Side-chain swaps in a minibinder against a cupin domain-containing protein

The target is a cupin domain-containing protein: MHHRPIVLHQDDIAPESWDDPVRGTLSFRTLLGGAATPTGQFTAGVADLPPGGWLGAHAHDQAEVYFVLEGELLLRLDDTDHRLRAGSTVFLPGGATHGVTNTGDAVARVFYVLAAGSFEEVGYRFGT

The starting minibinder is: SNNYRTPEGRAALERFLAELAEQPGGEEIVRKYRAFLEEQKDKPPKDAANALGDFLRKTPLTGPLTPADVFTIHSRYPVVKII

This is the structural model for those sequences.
Amino acid sequence: MHHRPIVLHQDDIAPESWDDPVRGTLSFRTLLGGAATPTGQFTAGVADLPPGGWLGAHAHDQAEVYFVLEGELLLRLDDTDHRLRAGSTVFLPGGATHGVTNTGDAVARVFYVLAAGSFEEVGYRFGT
Amino acid sequence: SNNYRTPEGRAALERFLAELAEQPGGEEIVRKYRAFLEEQKDKPPKDAANALGDFLRKTPLTGPLTPADVFTIHSRYPVVKII
């Protein structure tokens, strides 16, 4: 199946959010991937973490890339902490446990690319 | 947004609850979650994972399963819309 090119702007996509003790506190826009913007291979979007916002520790078989657009984040990748800032780039190999916390006092923004055609294809393992 | 009120969402919910019930202490969590969802039935449909998140925020678990364990099981049964 050939996929068609897609061009869009993030303002065309309504944000989603969650706030719970497992997944954390953040909002995000899924820009590519899934039925509305099918790619077959990638799910990509932008997450906004308010000050003190966080994404809970989790793992999945698919590899992922983060690129920090603005602000500061503390990444726990497996057993190691990494301080991230705008321009920081992360390769998350499949199976790596990862989570982030916004340790700064302004919104942090992250572009993510997940090696799956939709997030519905992904099995998540939550916790440490 | 994926919710439990479509045929696909109802099927995903029942598969999730069936696996959860097989876990130690899972049957009690299933009963509580069904009651929580029943209390929400007259409200607009809500994203399935966000409904579970709300439940886990409001309902301390007392058995061996953690909230992370419950979410892990839930993630095996994603709600899929057929377009």

Every structure and binding outcome here comes from computation, not experiment.

The first mutant puts lysine in place of the binder's Arg57 (helix 3), leucine in place of Phe71 (helix 4) and methionine in place of the terminal Ile83. Versus the starting design, it is predicted to bind far more weakly. Lys57 trades a hydrogen bond to the backbone of target Asp19 for a salt bridge, Leu71 loses target Asp20, and the binder shifts. No single swap can be blamed, and the starting sequence remains the working design.

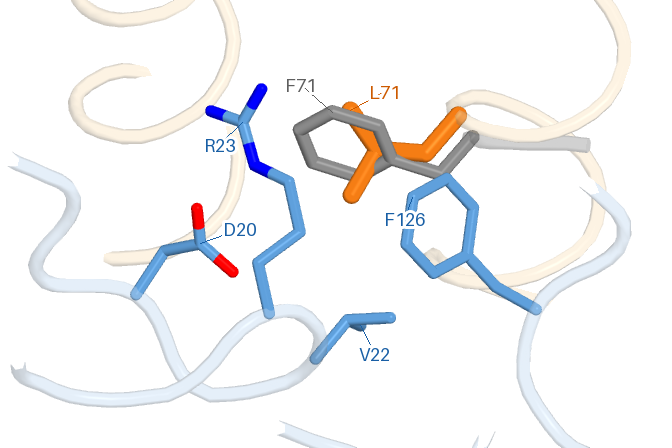
Leucine in place of Phe71, with the old side chain gray, the new one orange, and target Asp20, Val22, Arg23 and Phe126 blue. In every panel, a dashed line is a polar contact in that particular model; the discussion ignores those that don't recur across predictions.

Glutamate in place of Gln40, in helix 2, seems inconsequential for predicted binding. Neither side chain makes lasting contact with the target, and the swap is dropped.

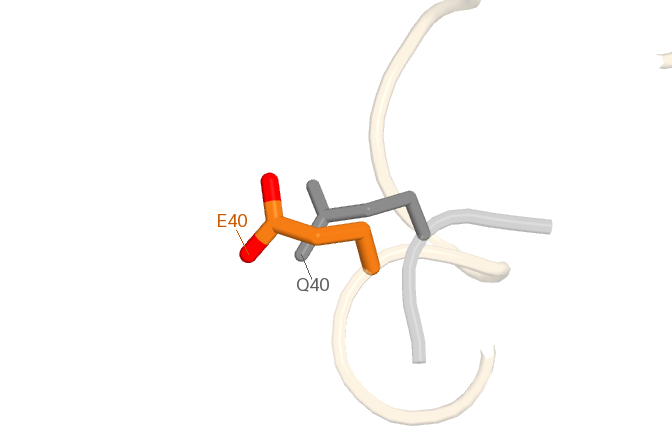
Glutamate in place of Gln40, with no target residue near enough to draw.

Methionine in place of Ala49 (helix 3), leucine in place of Ala68 and threonine in place of Ser75 (both helix 4) together appear to impair modelled binding severely. Position 49 loses its backbone hydrogen bond to target Arg23, while positions 68 and 75 leave target Phe126 and Tyr124 for Pro21 and Val22. Each new side chain is larger, so added bulk may explain why the binder moves.

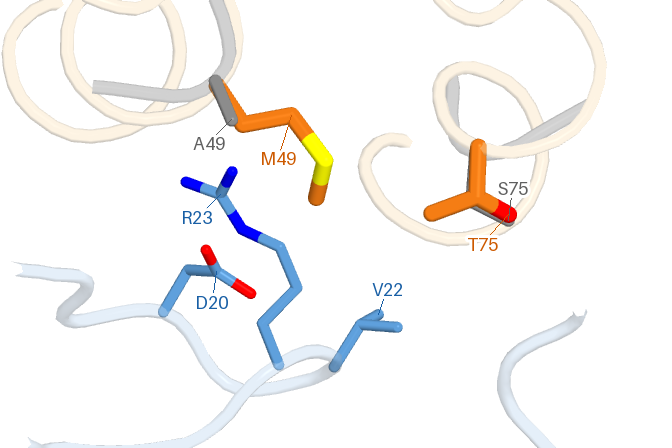
Threonine in place of Ser75 and methionine in place of Ala49 near target Asp20, Val22 and Arg23, with the old binder overlaid on the new pose.

The working design next receives tyrosine in place of Ala68 alone. Its predicted grip loosens greatly. Alanine rests against target Phe126, and tyrosine reaches Val22 and Gly127 as well. Touching more does not mean fitting better: the ring may be too large to let helix 4 sit comfortably.

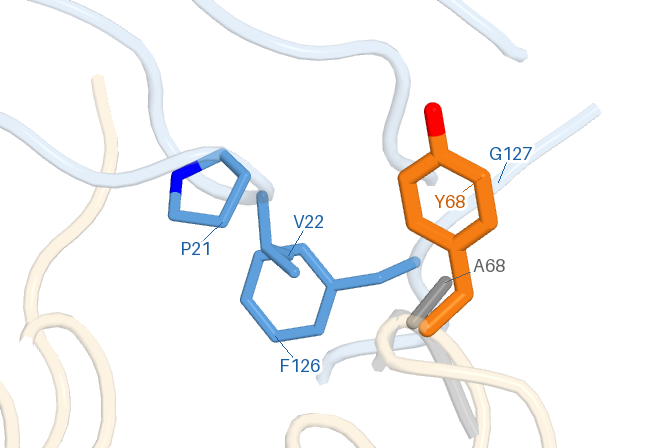
Tyrosine in place of Ala68, with target Pro21, Val22, Phe126 and Gly127.

With phenylalanine in place of Pro78, in the binder's C-terminal tail, the mutant is predicted to be much the stronger binder. Proline touches target Glu120, whereas phenylalanine has no stable partner, but the tail beyond it now engages. Binder Val79 meets target Phe119, Val80 meets target Arg23 and Phe126, and residues 81 to 83 join the interface. Removing proline's backbone constraint plausibly lets the tail settle, outweighing lost contacts with target Ser17 and Arg125. This becomes the working design.

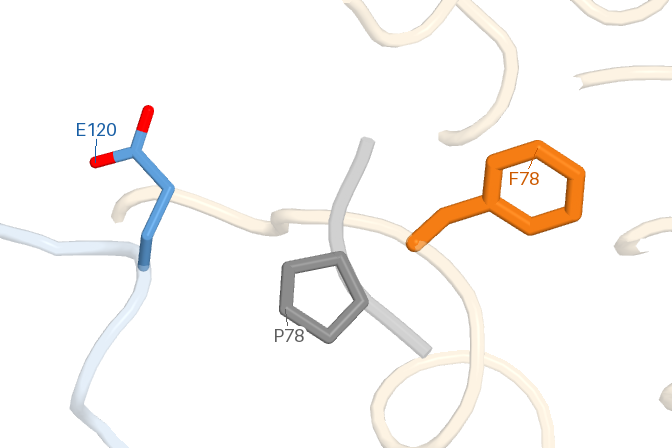
Phenylalanine in place of Pro78, with target Glu120.

Phenylalanine in place of Lys81, further along the tail, seems unfavorable to computed binding. Both side chains lie against target Phe28 and Phe119, but only lysine forms a salt bridge with target Glu16. Lysine probably suits this spot because it offers a hydrocarbon stem to the rings and a positive tip to the acid.

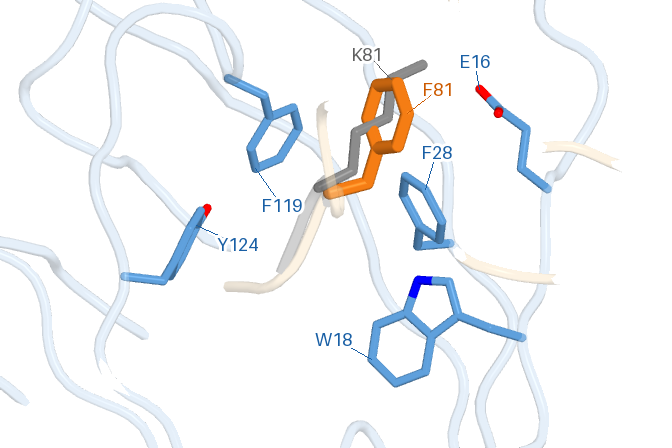
Phenylalanine in place of Lys81, with target Glu16, Trp18, Phe28, Phe119 and Tyr124.

Glutamine in place of Phe71 appears to impair predicted binding. The helix 4 ring spans target Asp20, Val22, Arg23 and Phe126, while glutamine keeps only Val22 and Phe126. A smaller, polar amide is likely a poor cover for this partly hydrophobic surface.

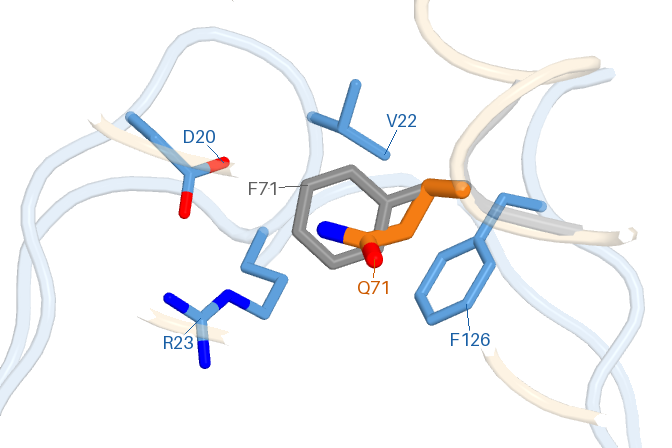
Glutamine in place of Phe71, with target Asp20, Val22, Arg23 and Phe126.

The tail is altered with leucine in place of Ile82, and the modelled grip stays about as it was. Either isomer nestles among target Trp18, Arg23, Leu55, His58, Tyr124 and Phe126, with a backbone hydrogen bond to Tyr124. The pocket seems indifferent to where the side chain branches, and isoleucine stays.

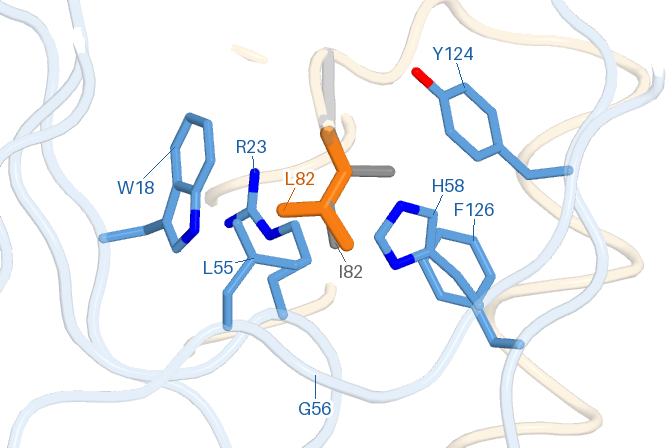
Leucine in place of Ile82, with target Trp18, Arg23, Leu55, His58, Tyr124 and Phe126.

Versus the working design, the mutant with leucine in place of Ile83 is expected to bind about equally well. Leucine keeps target Tyr112 but exchanges packing against Leu55, Tyr66 and Phe119 for Phe28 and Ala47. Its backbone still bonds to target His58 and Tyr66, though no longer to His98. This pocket apparently accepts different hydrophobic shapes, and the swap is not kept.

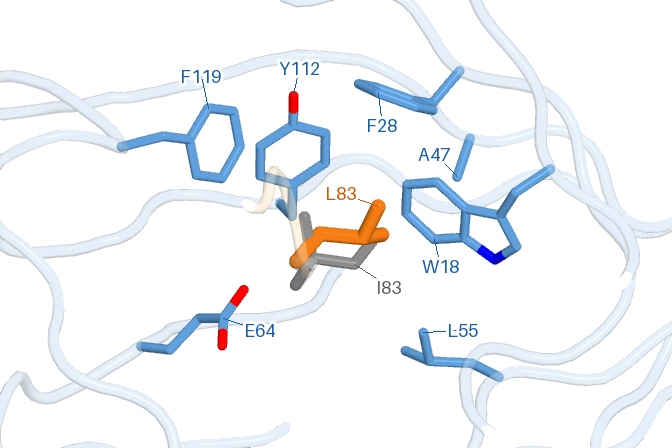
Leucine in place of Ile83, with target Phe28, Ala47, Leu55, Tyr112 and Phe119.

Tyrosine in place of Ile82 seems unfavorable to predicted binding. It retains isoleucine's partners and adds hydrogen bonds to the backbone of target Arg23 and Gly56. Elsewhere, binder Phe71, Ser75 and Val80 lose some packing, but they also do so in the neutral Leu83 mutant, so the contacts do not readily explain the result. The ring may simply crowd the pocket.

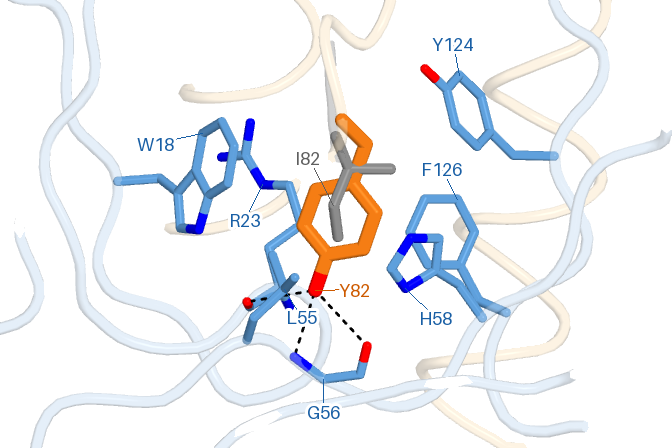
Tyrosine in place of Ile82, with target Trp18, Arg23, Gly56, His58, Tyr124 and Phe126.

Proline in place of Val79, in the tail, appears to have little effect on computed binding. It keeps target Glu120 and gives up Phe119, while binder Ser75 lets go of target Tyr124. These particular contacts look dispensable, but with no gain, valine remains.

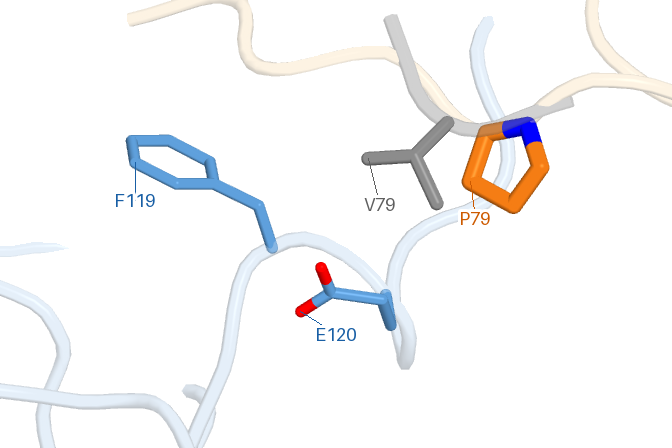
Proline in place of Val79, with target Phe119 and Glu120.

The binder next takes serine in place of Thr6, proline in place of Ile82 and phenylalanine in place of Ile83. Its predicted grip tightens. Loop position 6 stays off the interface. Pro82 keeps the backbone bond to target Tyr124 and all its pocket partners except Leu55. Phe83 preserves isoleucine's contacts and adds target Leu26 and Ala47, and binder Asn50 regains its bond to the backbone of target Ser17. A fuller pocket or a stiffer tail could be responsible, but no swap is tested alone. All three enter the working design.

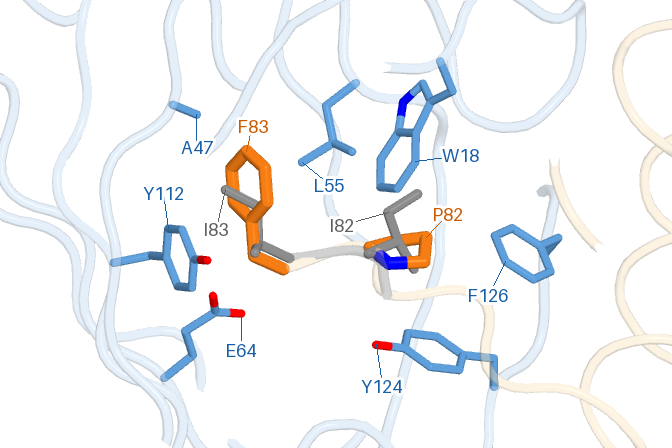
Phenylalanine in place of Ile83 and proline in place of Ile82, with target Trp18, Ala47, Leu55, Tyr112, Tyr124 and Phe126.

With tyrosine in place of Pro67 (helix 4), isoleucine in place of Ala68 and arginine in place of Lys81, the mutant is predicted to be far weaker than the working design. Arg81 keeps the salt bridge to target Glu16, Tyr67 reaches target Pro21, and Ile68 still meets target Phe126. However, binder Thr72 loses its bond to the backbone of Phe126, and neighboring Phe71 and Ser75 lose some packing. Crowding along helix 4 would fit the Tyr68 result, though the swaps cannot be separated.

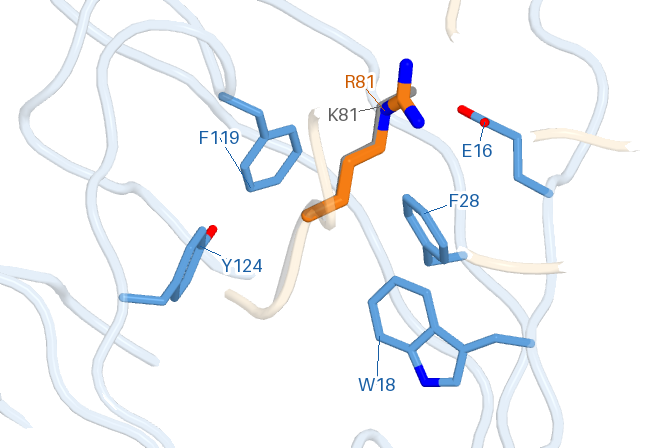
Arginine in place of Lys81, with target Glu16, Trp18, Phe28, Phe119 and Tyr124.

Alanine in place of Asp54, in helix 3, seems inconsequential for modelled binding. Neither residue holds on to the target, and the bond from binder Asn50 to target Ser17 disappears at no evident cost. Aspartate stays.

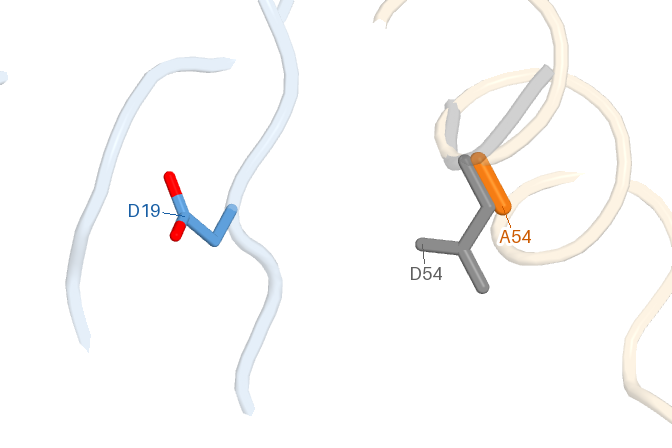
Alanine in place of Asp54, with target Asp19.

Tryptophan in place of Pro67 appears to impair predicted binding severely. Proline only grazes target Val22, and tryptophan finds no lasting partner. The binder repositions, bringing its Tyr4 and Arg5 against target residues 19 to 21 while its Ala49 and Asn50 lose their hydrogen bonds to target Arg23. Proline may matter here for its compactness or for how it shapes helix 4.

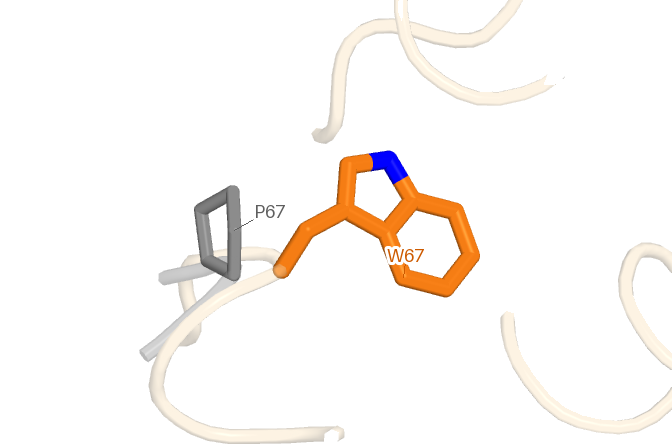
Tryptophan in place of Pro67, with the old binder overlaid on the new pose and no target residue near enough to draw.

The binder is altered with isoleucine in place of Pro67, glutamine in place of Pro82 and asparagine in place of Phe83. Its computed grip loosens drastically. No reliable bound arrangement emerges, so the new contacts cannot be read. Polar amides would plausibly suit the tail's largely hydrophobic pockets poorly, but losing Pro67 may also contribute.

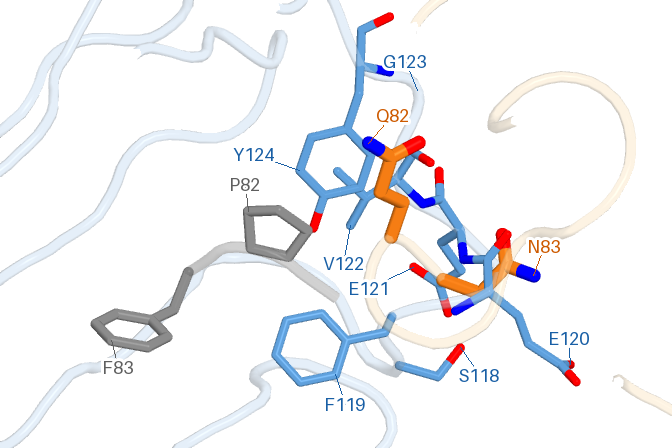
Asparagine in place of Phe83 and glutamine in place of Pro82, overlaid on the earlier design's pose, with target Ser118 through Tyr124.

Versus the working design, the mutant with methionine in place of Phe71 is predicted to bind about as well. It loses target Asp20 but keeps Val22, Arg23 and Phe126. Set beside glutamine, this suggests that hydrophobic coverage matters more than an aromatic ring. Leucine kept those same partners in the first mutant, where other swaps obscure its effect. Phenylalanine stays.

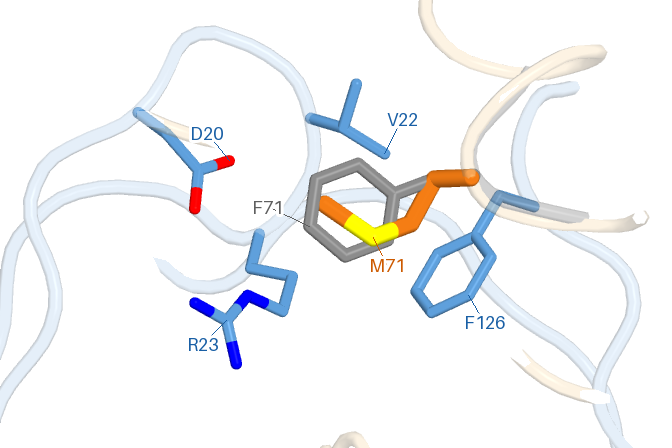
Methionine in place of Phe71, with target Asp20, Val22, Arg23 and Phe126.

The best design overall carries Ser6, Phe78, Pro82 and Phe83. Its interface is modelled with confidence, and it is predicted to bind far better than the start.

Its sequence is: SNNYRSPEGRAALERFLAELAEQPGGEEIVRKYRAFLEEQKDKPPKDAANALGDFLRKTPLTGPLTPADVFTIHSRYFVVKPF

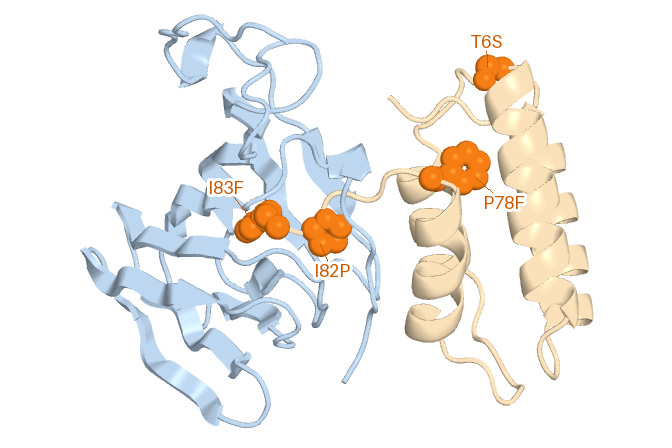
The whole final complex, with the target pale blue, the binder pale orange and the side chains that differ from the start as orange spheres.

Against this target, the predictions favor a binder whose tail reaches into the pockets around target Trp18, His58, Tyr66 and Tyr112. Phenylalanine in place of Pro78 brings the largest gain, apparently by allowing that reach. Binder position 81 favors lysine, pairing with target Glu16, over phenylalanine. Position 82 suits a compact nonpolar residue, while position 83 accepts hydrophobic side chains as large as phenylalanine, and both anchor through backbone hydrogen bonds.

Outside the tail, the favored designs keep a hydrophobic residue at 71, proline at 67 and a small alanine at 68, supported by hydrogen bonds from binder Ala49, Asn50, Arg57, Thr72 and Ser75. The predictions argue against bulk at 67 and 68, tyrosine at 82, a polar amide at 71 and, less certainly, polar amides at 82 and 83.